Client: This site sets two chemical demands side by side: a greasy patch of leucine, valine, isoleucine and phenylalanine that wants to be covered, and a rim of lysines and arginines that wants negative partners. One small binder has to serve both. The target is an S1 motif domain-containing protein from Bacillaceae, and the binder is a 65-residue minibinder.
Target sequence: MPTDLPIGSIIAMTVLRKIDTGYVLSAYGEEVLLHHNEAQSALELDQSVDVFLYVNKKGQVNATTYLPSVTLGLYDWAEVVGVLPRLGVFVNIGTSKDILVSKDSLPLFQESWPRSGDRLYITLQLDKKGRLLGVPASENIIANNVFAAPEQLNQQTVIGTVYYTNKEGAAIITSEGYRGFIHRTERKMEPRVGQVIEGRVIAVKEDGSINVSLRPLKQDSLSDDADAILKHLEANNGAIPFHDKSDPEEIRATFQISKSAFKRAVGTLLKRGQIKQENEQIIKVE
Starting binder sequence: MKIKGFTKEELVDLLEIFKYFNKNSDDDSDSDDEIDSTFYQLIQKAISNDLDFEEAIEFIRDVYF

Here is the predicted structure of the unmutated complex.
Amino acid sequence: MPTDLPIGSIIAMTVLRKIDTGYVLSAYGEEVLLHHNEAQSALELDQSVDVFLYVNKKGQVNATTYLPSVTLGLYDWAEVVGVLPRLGVFVNIGTSKDILVSKDSLPLFQESWPRSGDRLYITLQLDKKGRLLGVPASENIIANNVFAAPEQLNQQTVIGTVYYTNKEGAAIITSEGYRGFIHRTERKMEPRVGQVIEGRVIAVKEDGSINVSLRPLKQDSLSDDADAILKHLEANNGAIPFHDKSDPEEIRATFQISKSAFKRAVGTLLKRGQIKQENEQIIKVE
Amino acid sequence: MKIKGFTKEELVDLLEIFKYFNKNSDDDSDSDDEIDSTFYQLIQKAISNDLDFEEAIEFIRDVYF
């Protein structure tokens, strides 16, 4: 039976009576059950109590005194506790029932889906059948809830959680509440939505957001990049069809580095005499 | 298993979904035998109504609201 009570919201209700299974609460001329398992303390008749409203298995509105920070219209982080590839993920919001985040709200490729233990920044909505769903925050919601990063953050390490990915990279919110972006050239593997990352701030932008890199410092990265090129040469009979003007996308697909990083690594190998360039190819010097 | 309209892979997925919704319900946990019996009855009903896989998911969700 539908009710006028605001399912998925926190309201104050009055204790009408105690019963064997818990309490009967009242507000706005309607009654709901607060099961004794959902009451954190004993309640007295006529007491006002704040409760979160949800719907039980039988379609009845029930109450709980376990108040989530995620409700209809309010956003917070919720932990992913189940992953069902054909349906979506379940998050725990601090109540006894886990909340579905539909696969339609998740990345197309399941490799980028959150895993158990990851976090999603969500609100609640009701679907057409009155069921509670978790819905990830839009970019607009995120942008209105972040702080401007100070200039001294540049070159420092930050910890953040990924809230969005696309072809250009990944967007994060740091633990301090700064919005950041990890361009695809600044990481070797695409991070998951909900993944916690640690990275180095490479720029503080005029709007107070930050660009973050997951790559090691240039000196360490250069050595690794050079070794990767040599390893690839060995796997391909000492010659590969790459050069300093190769397509950046081909370089990234093969070596997972930027064209700039590739050129620096090639330059290093050339100076060491470990490779040579001929006929639009890089060739290993034996 | 002789289930028309669903592959073995689909039935495994549907069972996993059903078990998650059953665990997520506010009822006491059922025994494994009661869970299997209820799931079997739901699948038979889904087949008799000619539901496809996505419709069967929604049907199971409606049992648990």

Consultant: Every structure and every outcome we discuss is calculated; none is a laboratory measurement. The starting binder is the first reference, and a change carries forward only if its whole step replaces that reference.

Client: Step one combines p.Asp27Glu, p.Glu58Arg, p.Tyr64Asp and p.Phe65Leu. In the reference, loop residue Asp27 pairs with target Lys57. On helix 3, Glu58 pairs with target Lys129 and Arg131, and Tyr64 rests on target Lys57. Phe65, at the chain end, covers target Val55, Gly59, Gly130 and Arg131. What happens?

Consultant: The set is predicted to be deleterious, and the reference stays. The model finds no dependable placement for the variant, so its new contacts can't be read. One likely factor is Arg58, which brings positive charge towards a positive part of the target.

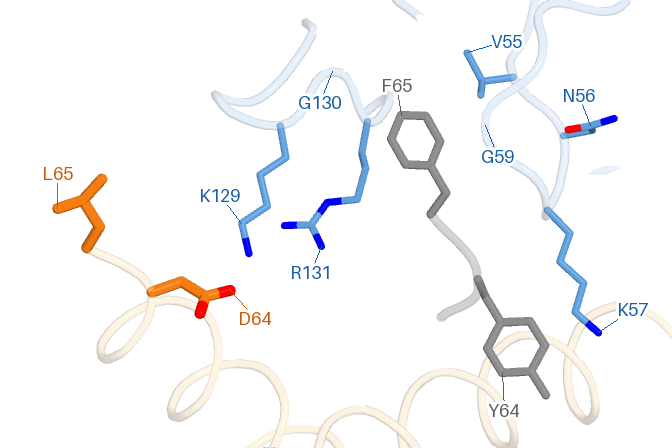
Close-up of p.Phe65Leu and p.Tyr64Asp, with the old side chains gray, the new ones orange and target residues Val55, Asn56, Lys57, Gly59, Lys129, Gly130 and Arg131 blue. Each close-up shows one of several predicted models, with close polar atoms joined by dashes; only those that persist from model to model count as bonds in the text.

Client: Step two tries p.Phe21Ala, p.Phe53Leu, p.Glu54Ile and p.Phe65Tyr. Phe21, on helix 1, covers target Leu87 and Phe90. On helix 3, Phe53 lies against target Arg86 and Glu54 pairs with target Lys103. Phe65 has the contacts you already know.

Consultant: This one comes out behind in the prediction, so nothing carries forward. Again the pose is too uncertain to give contacts. Alanine at 21 offers far less surface to the greasy patch, which may contribute, but the four changes can't be separated.

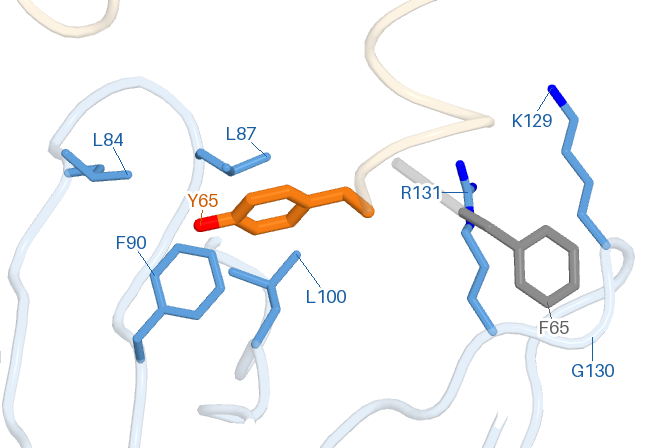
Close-up of p.Phe65Tyr, with target residues Leu84, Leu87, Phe90, Leu100, Lys129, Gly130 and Arg131.

Client: Step three brings p.Phe65Tyr back, now with p.Tyr20Phe, p.Lys23Arg and p.Arg61Leu. Tyr20, on helix 1, covers target Gly82, Leu84 and Phe90 and hydrogen-bonds to target Asp98. Lys23, in the following loop, has no steady contact. Arg61, on helix 3, pairs with target Asp127 but lies close to target Arg131, which has the same charge.

Consultant: The set is predicted to be strongly beneficial, and all four changes enter the reference. Phe20 keeps the greasy contacts, while Arg23 now pairs with target Asp98. Leu61 covers target Leu87 and Arg131. Tyr65 reaches target Phe90, Lys97, Ile99, Leu100, Arg131 and Leu132; its side chain hydrogen-bonds to the backbone of Leu100 and Leu132, and its own backbone bonds to Lys97. Elsewhere, binder Ile17 gains target Leu87, Phe21 loses it, and Asn24 lets go of target Asp98. Tyrosine's added polar group probably helps at 65, though step two shows that p.Phe65Tyr doesn't rescue every combination.

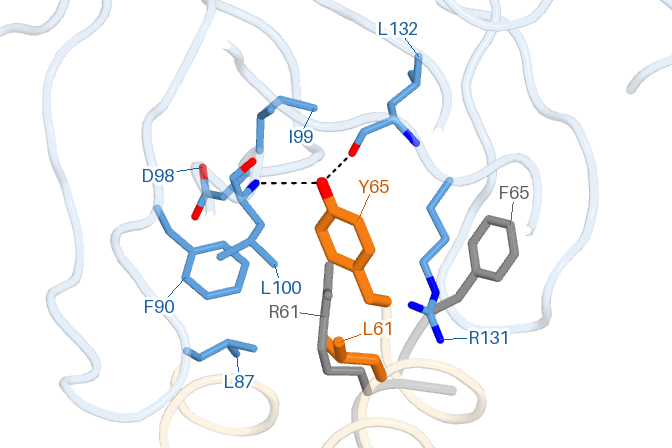
Close-up of p.Phe65Tyr and p.Arg61Leu, with target residues Leu87, Phe90, Asp98, Ile99, Leu100, Arg131 and Leu132.

Client: Next come p.Ser25Ala, p.Phe53Leu, p.Glu54Val and p.Glu58Leu. Loop residue Ser25 has no steady contact, and Phe53 still lies on target Arg86. Glu54 now pairs with Arg86 too, and Glu58 holds target Lys129 and Arg131.

Consultant: Predicted binding is much weaker, and the reference stands. No reliable pose emerges. Two negative side chains facing positive target residues become neutral here, a plausible cause.

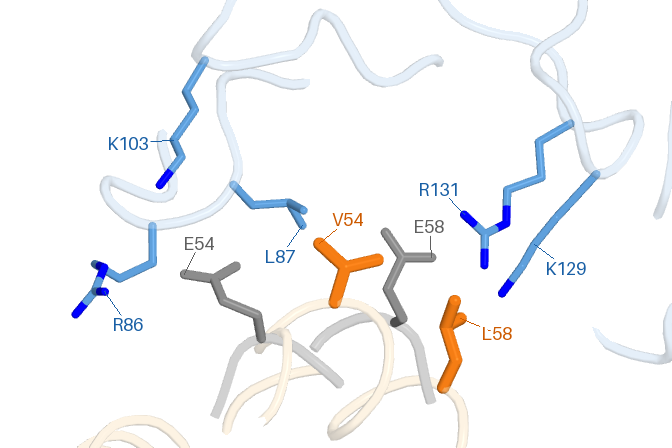
Close-up of p.Glu58Leu and p.Glu54Val, with target residues Arg86, Leu87, Lys103, Lys129 and Arg131.

Client: Step five is p.Glu16Pro, p.Phe53Tyr, p.Glu54Lys and p.Tyr64Phe. Glu16, on helix 1, lies along target Leu84. Phe53 and Glu54 both engage target Arg86, and Tyr64 only grazes target Lys57.

Consultant: The combination is expected to reduce affinity sharply, so it is dropped. This time the contacts are visible: Pro16 keeps only a trace of Leu84, Tyr53 hydrogen-bonds to Arg86, Lys54 has no steady partner, and Phe64 still grazes Lys57. Proline generally suits the middle of a helix poorly, which may be part of the cost.

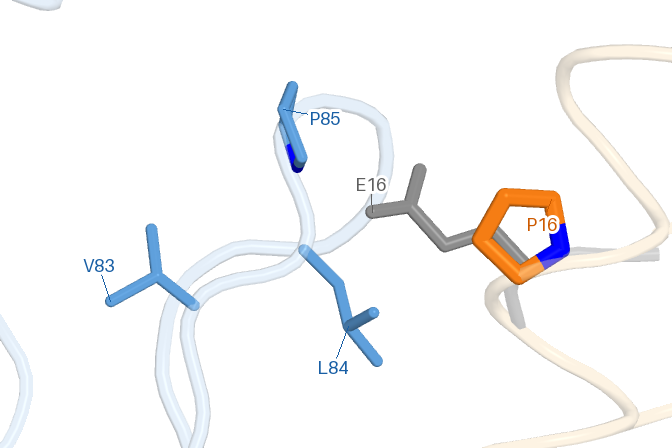
Close-up of p.Glu16Pro, with target residues Val83, Leu84 and Pro85.

Client: What of p.Glu54Asp, p.Leu61Phe, p.Asp62Ala and p.Tyr65Trp? Glu54 pairs with target Arg86, Leu61 covers target Leu87 and Arg131, and Asp62, also on helix 3, pairs with target Lys129 and Arg131. Tyr65 has its network at the chain end.

Consultant: It is predicted to be severely damaging, and the reference is kept. The new contacts remain unresolved. Ala62 can't replace aspartate's negative charge, one likely loss among several possible ones.

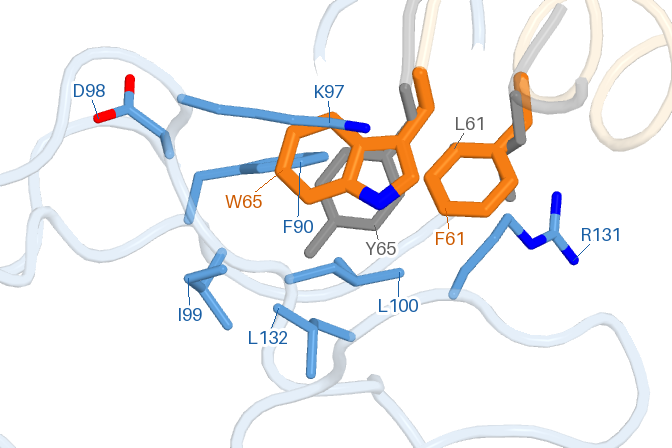
Close-up of p.Tyr65Trp and p.Leu61Phe, with target residues Phe90, Lys97, Asp98, Ile99, Leu100, Arg131 and Leu132.

Client: Step seven repeats p.Glu54Asp, alongside p.Asp36Leu on helix 2, p.Asp50Asn in a loop and p.Leu61Met. Neither Asp36 nor Asp50 has a steady target contact.

Consultant: The set is predicted to be neutral, so the reference doesn't change. Leu36 and Asn50 stay without steady contacts, and Asp54 loses the pairing with target Arg86. Met61 keeps target Leu87 and Arg131 and adds Leu100. Methionine is also greasy, which probably explains why position 61 accepts it.

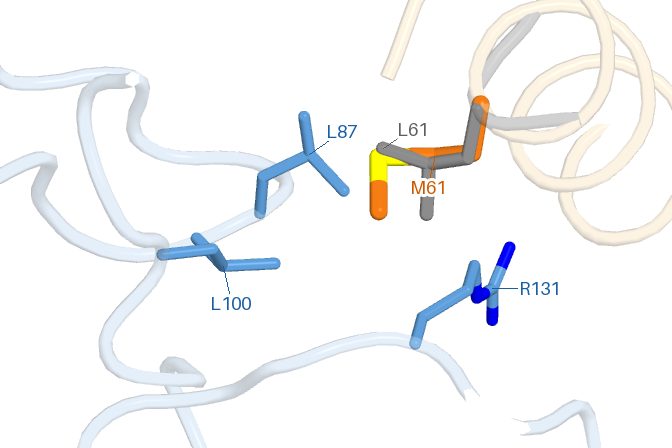
Close-up of p.Leu61Met, with target residues Leu87, Leu100 and Arg131.

Client: Now p.Glu16Arg, p.Phe20Ile, p.Ser25Ala and p.Glu58Lys. Glu16 touches target Leu84, Phe20 covers target Gly82, Leu84 and Phe90, Ser25 is free, and Glu58 pairs with target Lys129 and Arg131.

Consultant: This falls far behind in the prediction and isn't adopted. The model gives no trustworthy contacts. Lys58 would set positive charge against positive charge, which is a reasonable suspect.

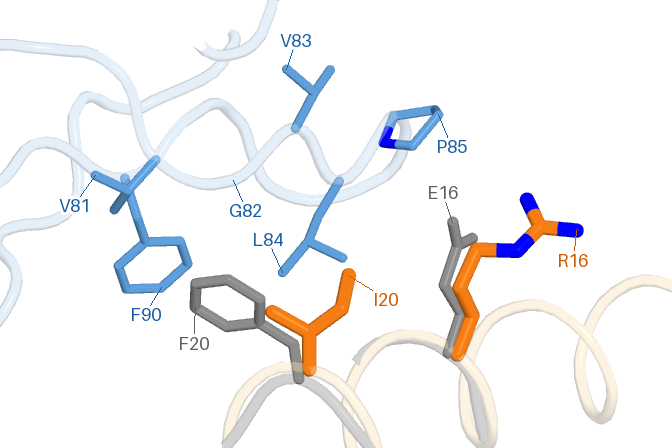
Close-up of p.Phe20Ile and p.Glu16Arg, with target residues Val81, Gly82, Val83, Leu84, Pro85 and Phe90.

Client: Step nine is p.Asp13Thr, p.Glu16Ala, p.Phe53Trp and p.Ile57Phe. Asp13, on helix 1, pairs with target Arg86, and Phe53 lies on the same arginine. Glu16 touches target Leu84, and Ile57, on helix 3, touches target Leu87.

Consultant: Affinity is expected to drop heavily, and the reference remains. The pose can't be trusted in detail. Thr13 lacks the charge that pairs with Arg86, a probable contributor.

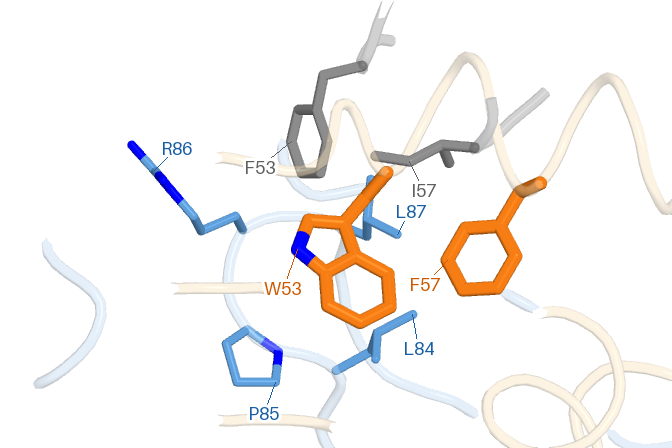
Close-up of p.Ile57Phe and p.Phe53Trp, with target residues Leu84, Pro85, Arg86 and Leu87.

Client: And p.Glu16Gln, p.Phe20Leu, p.Phe53His and p.Tyr64His? The old residues touch target Leu84; Gly82, Leu84 and Phe90; Arg86; and, only lightly, Lys57.

Consultant: Strongly deleterious, by the prediction, so all four are set aside. No firm contacts can be assigned. Two aromatic rings that cover the target give way to a smaller or more polar side chain, which may matter.

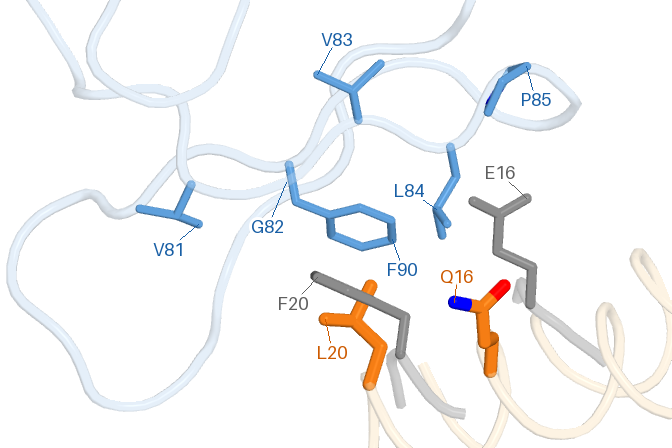
Close-up of p.Phe20Leu and p.Glu16Gln, with target residues Val81, Gly82, Val83, Leu84, Pro85 and Phe90.

Client: Step eleven has p.Phe21Pro, p.Asp28Gly, p.Phe53Ala and p.Val63Glu. Phe21 covers target Phe90 and Phe53 covers target Arg86. Loop residue Asp28 has no steady contact, and Val63, on helix 3, skims target Lys57.

Consultant: Predicted binding is far weaker, and the reference holds. The variant's contacts stay undetermined. Ala53 has little surface left to cover Arg86, a likely but unisolated loss.

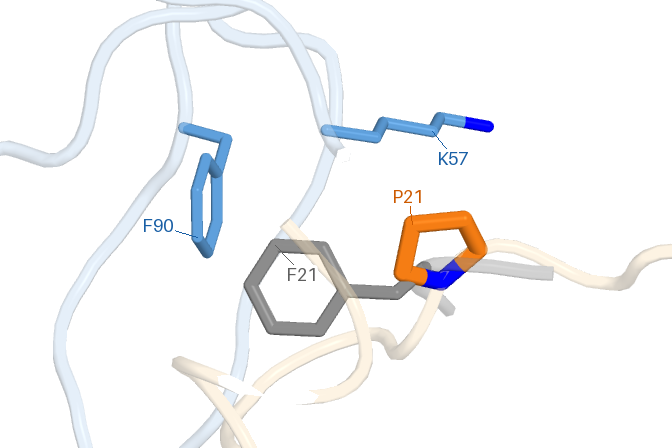
Close-up of p.Phe21Pro, with target residues Lys57 and Phe90.

Client: Then p.Glu16Ile, p.Phe21Asp, p.Phe53Gln and p.Tyr65Asn, replacing contacts with target Leu84, Phe90 and Arg86 and the whole Tyr65 network.

Consultant: The set is predicted to be highly damaging and is rejected. It, too, lacks a dependable pose. Asp21 would place a charge where a greasy side chain meets Phe90, a poor match.

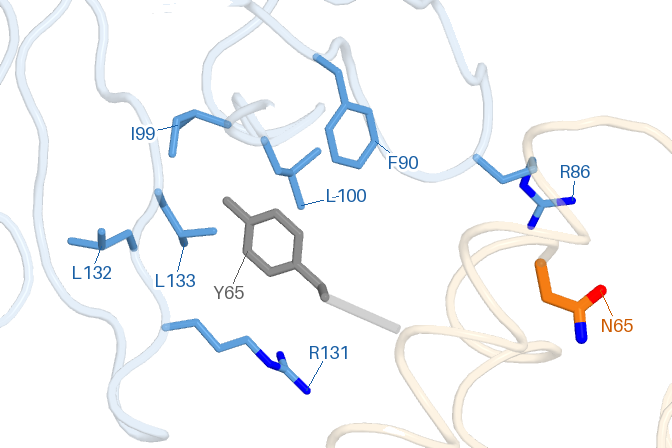
Close-up of p.Tyr65Asn, with target residues Arg86, Phe90, Ile99, Leu100, Arg131, Leu132 and Leu133.

Client: Step thirteen is p.Glu54Met, p.Leu61Ile, p.Asp62Ile and p.Tyr65Phe. Glu54 pairs with target Arg86 and Asp62 with target Lys129 and Arg131. Leu61 covers target Leu87 and Arg131, and Tyr65 keeps its hydrogen bonds.

Consultant: It comes out well behind, so the reference is unchanged. The new contacts are unclear. Phe65 can't make the side-chain hydrogen bonds of Tyr65, and that probably costs something, although two negative charges vanish as well.

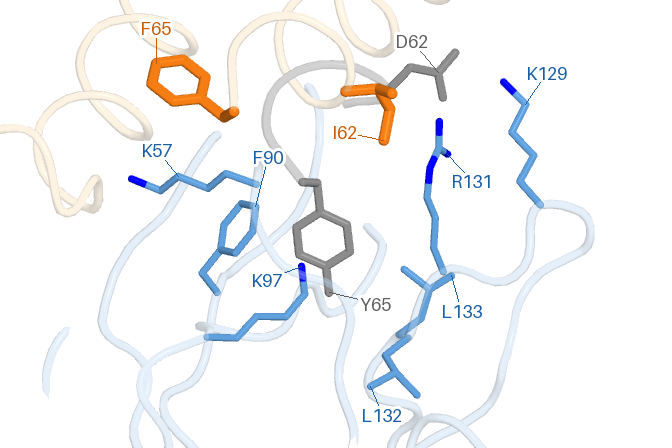
Close-up of p.Tyr65Phe and p.Asp62Ile, with target residues Lys57, Phe90, Lys97, Lys129, Arg131, Leu132 and Leu133.

Client: Next, p.Phe20Arg and p.Phe21Leu on helix 1, with p.Asp33Glu and p.Ile47Val on helix 2. Phe20 covers target Gly82, Leu84 and Phe90, and Phe21 covers Phe90. The helix 2 pair has no steady contact.

Consultant: The prediction calls it a draw, and the reference is retained. Arg20 still lies over target Val81, Leu84 and Phe90 and pairs with Asp98. Leu21 keeps Phe90, and its backbone hydrogen-bonds to Lys57. Positions 33 and 47 remain uninvolved. Elsewhere, Glu54 pairs with target Lys103, Leu61 gains Leu100, and Tyr65 swaps Ile99 for Leu133. The new charge pair at 20 may offset the lost aromatic ring.

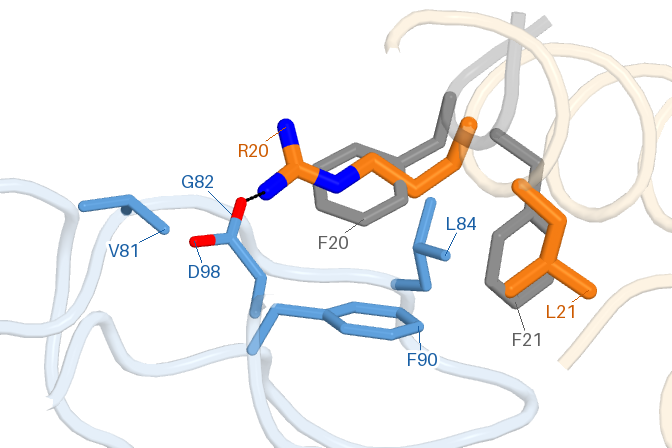
Close-up of p.Phe20Arg and p.Phe21Leu, with target residues Val81, Gly82, Leu84, Phe90 and Asp98.

Client: Step fifteen: p.Phe53Leu, p.Glu54Arg, p.Leu61Gly and p.Val63Ile. Phe53 and Glu54 engage target Arg86, Leu61 covers target Leu87 and Arg131, and Val63 skims target Lys57.

Consultant: A large loss of affinity is expected, and none of it carries forward. The pose is unreliable. Glycine at 61 has no side chain to cover Leu87, which likely hurts.

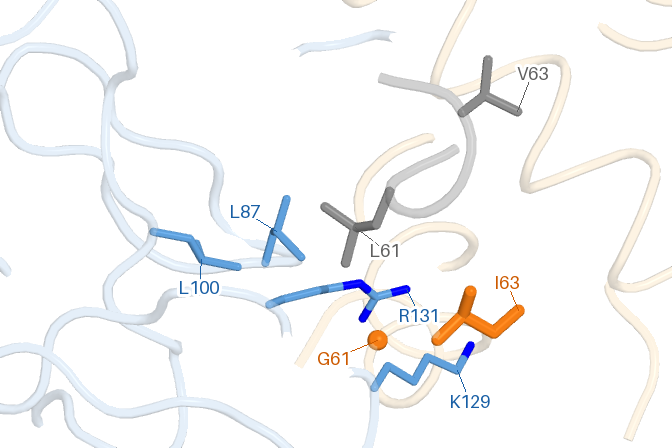
Close-up of p.Leu61Gly and p.Val63Ile, with target residues Leu87, Leu100, Lys129 and Arg131.

Client: Step sixteen is p.Phe21Ile, p.Asn24Gln, p.Glu54Asp and p.Val63Glu. Phe21 covers target Phe90, Asn24 has no steady contact, Glu54 pairs with target Arg86, and Val63 skims target Lys57.

Consultant: This set is predicted to be advantageous, and all four changes join the reference. Ile21 keeps Phe90, Gln24 lightly meets target Ser96 and Asp98, Asp54 loses its steady partner, and Glu63 still only skims Lys57. Leu61 gains target Leu100, while Tyr65 loses Ile99. These modest shifts don't clearly explain the gain.

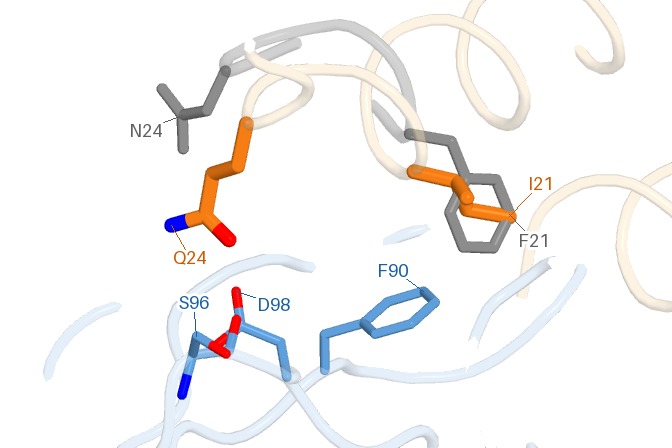
Close-up of p.Phe21Ile and p.Asn24Gln, with target residues Phe90, Ser96 and Asp98.

Client: And p.Glu16Gln, p.Phe20Met, p.Glu58Met and p.Tyr64Arg? Glu16 touches target Leu84, Phe20 now covers target Val81, Gly82, Leu84 and Phe90, Glu58 pairs with Lys129 and Arg131, and Tyr64 grazes Lys57.

Consultant: Predicted binding is much weaker, and the reference stays. Gln16 has no steady contact, Met20 loses only Val81, Met58 just reaches target Leu87, and Arg64 still grazes Lys57. Ile17 moves from target Leu87 to Leu84, and Ile57 takes up Leu87. Asp13 releases Arg86, which Asp54 picks up. The missing charge at 58 is a likely contributor.

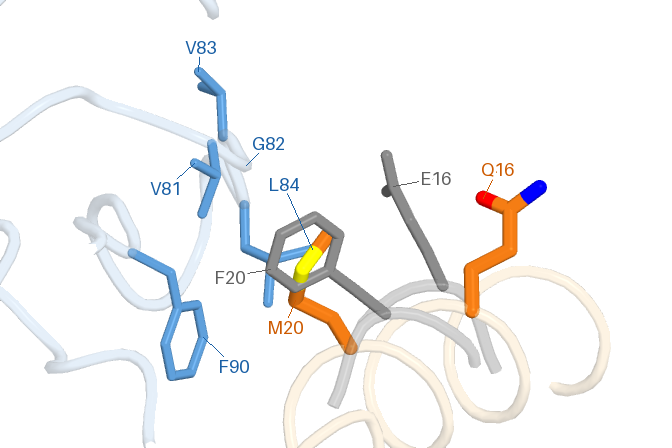
Close-up of p.Phe20Met and p.Glu16Gln, with target residues Val81, Gly82, Val83, Leu84 and Phe90.

Client: Which design is the overall best?

Consultant: The step sixteen design, predicted to bind far more strongly than the starting binder.
Final binder sequence: MKIKGFTKEELVDLLEIFKFINRQSDDDSDSDDEIDSTFYQLIQKAISNDLDFDEAIEFILDEYY

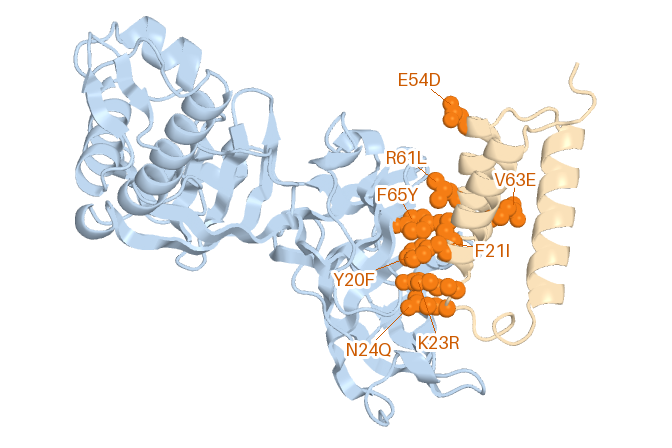
The whole final complex, with the target pale blue, the binder pale orange and the side chains that differ from the start shown as orange spheres.

Client: So what does this target want from a binder?

Consultant: The predictions favor a greasy center with a negative rim. At 58, glutamate facing target Lys129 and Arg131 looks important: arginine, lysine, leucine and methionine all appear only in sets that fall behind. Asp62 faces the same pair, and both sets that neutralize it do badly. Asp13 suits target Arg86, though only one set tests its loss. Position 54 is looser, since aspartate appears in a neutral and a beneficial set even without a steady partner.

For the greasy patch, position 61 favors leucine or methionine, and position 21 accepts leucine or isoleucine over target Phe90. Phenylalanine works at 20, but arginine is tolerated there, so greasiness isn't strictly required. Phe53 over Arg86 and Glu16 beside Leu84 are best left alone, as every set that alters either one falls behind. At the chain end, Tyr65 combines a ring with hydrogen bonds, and each set that replaces it does worse. Arg23 offers a partner for target Asp98.

What to avoid is positive charge near Lys129 and Arg131, and loss of the negative residues there. Because the changes always come in groups, these remain leanings, not isolated effects.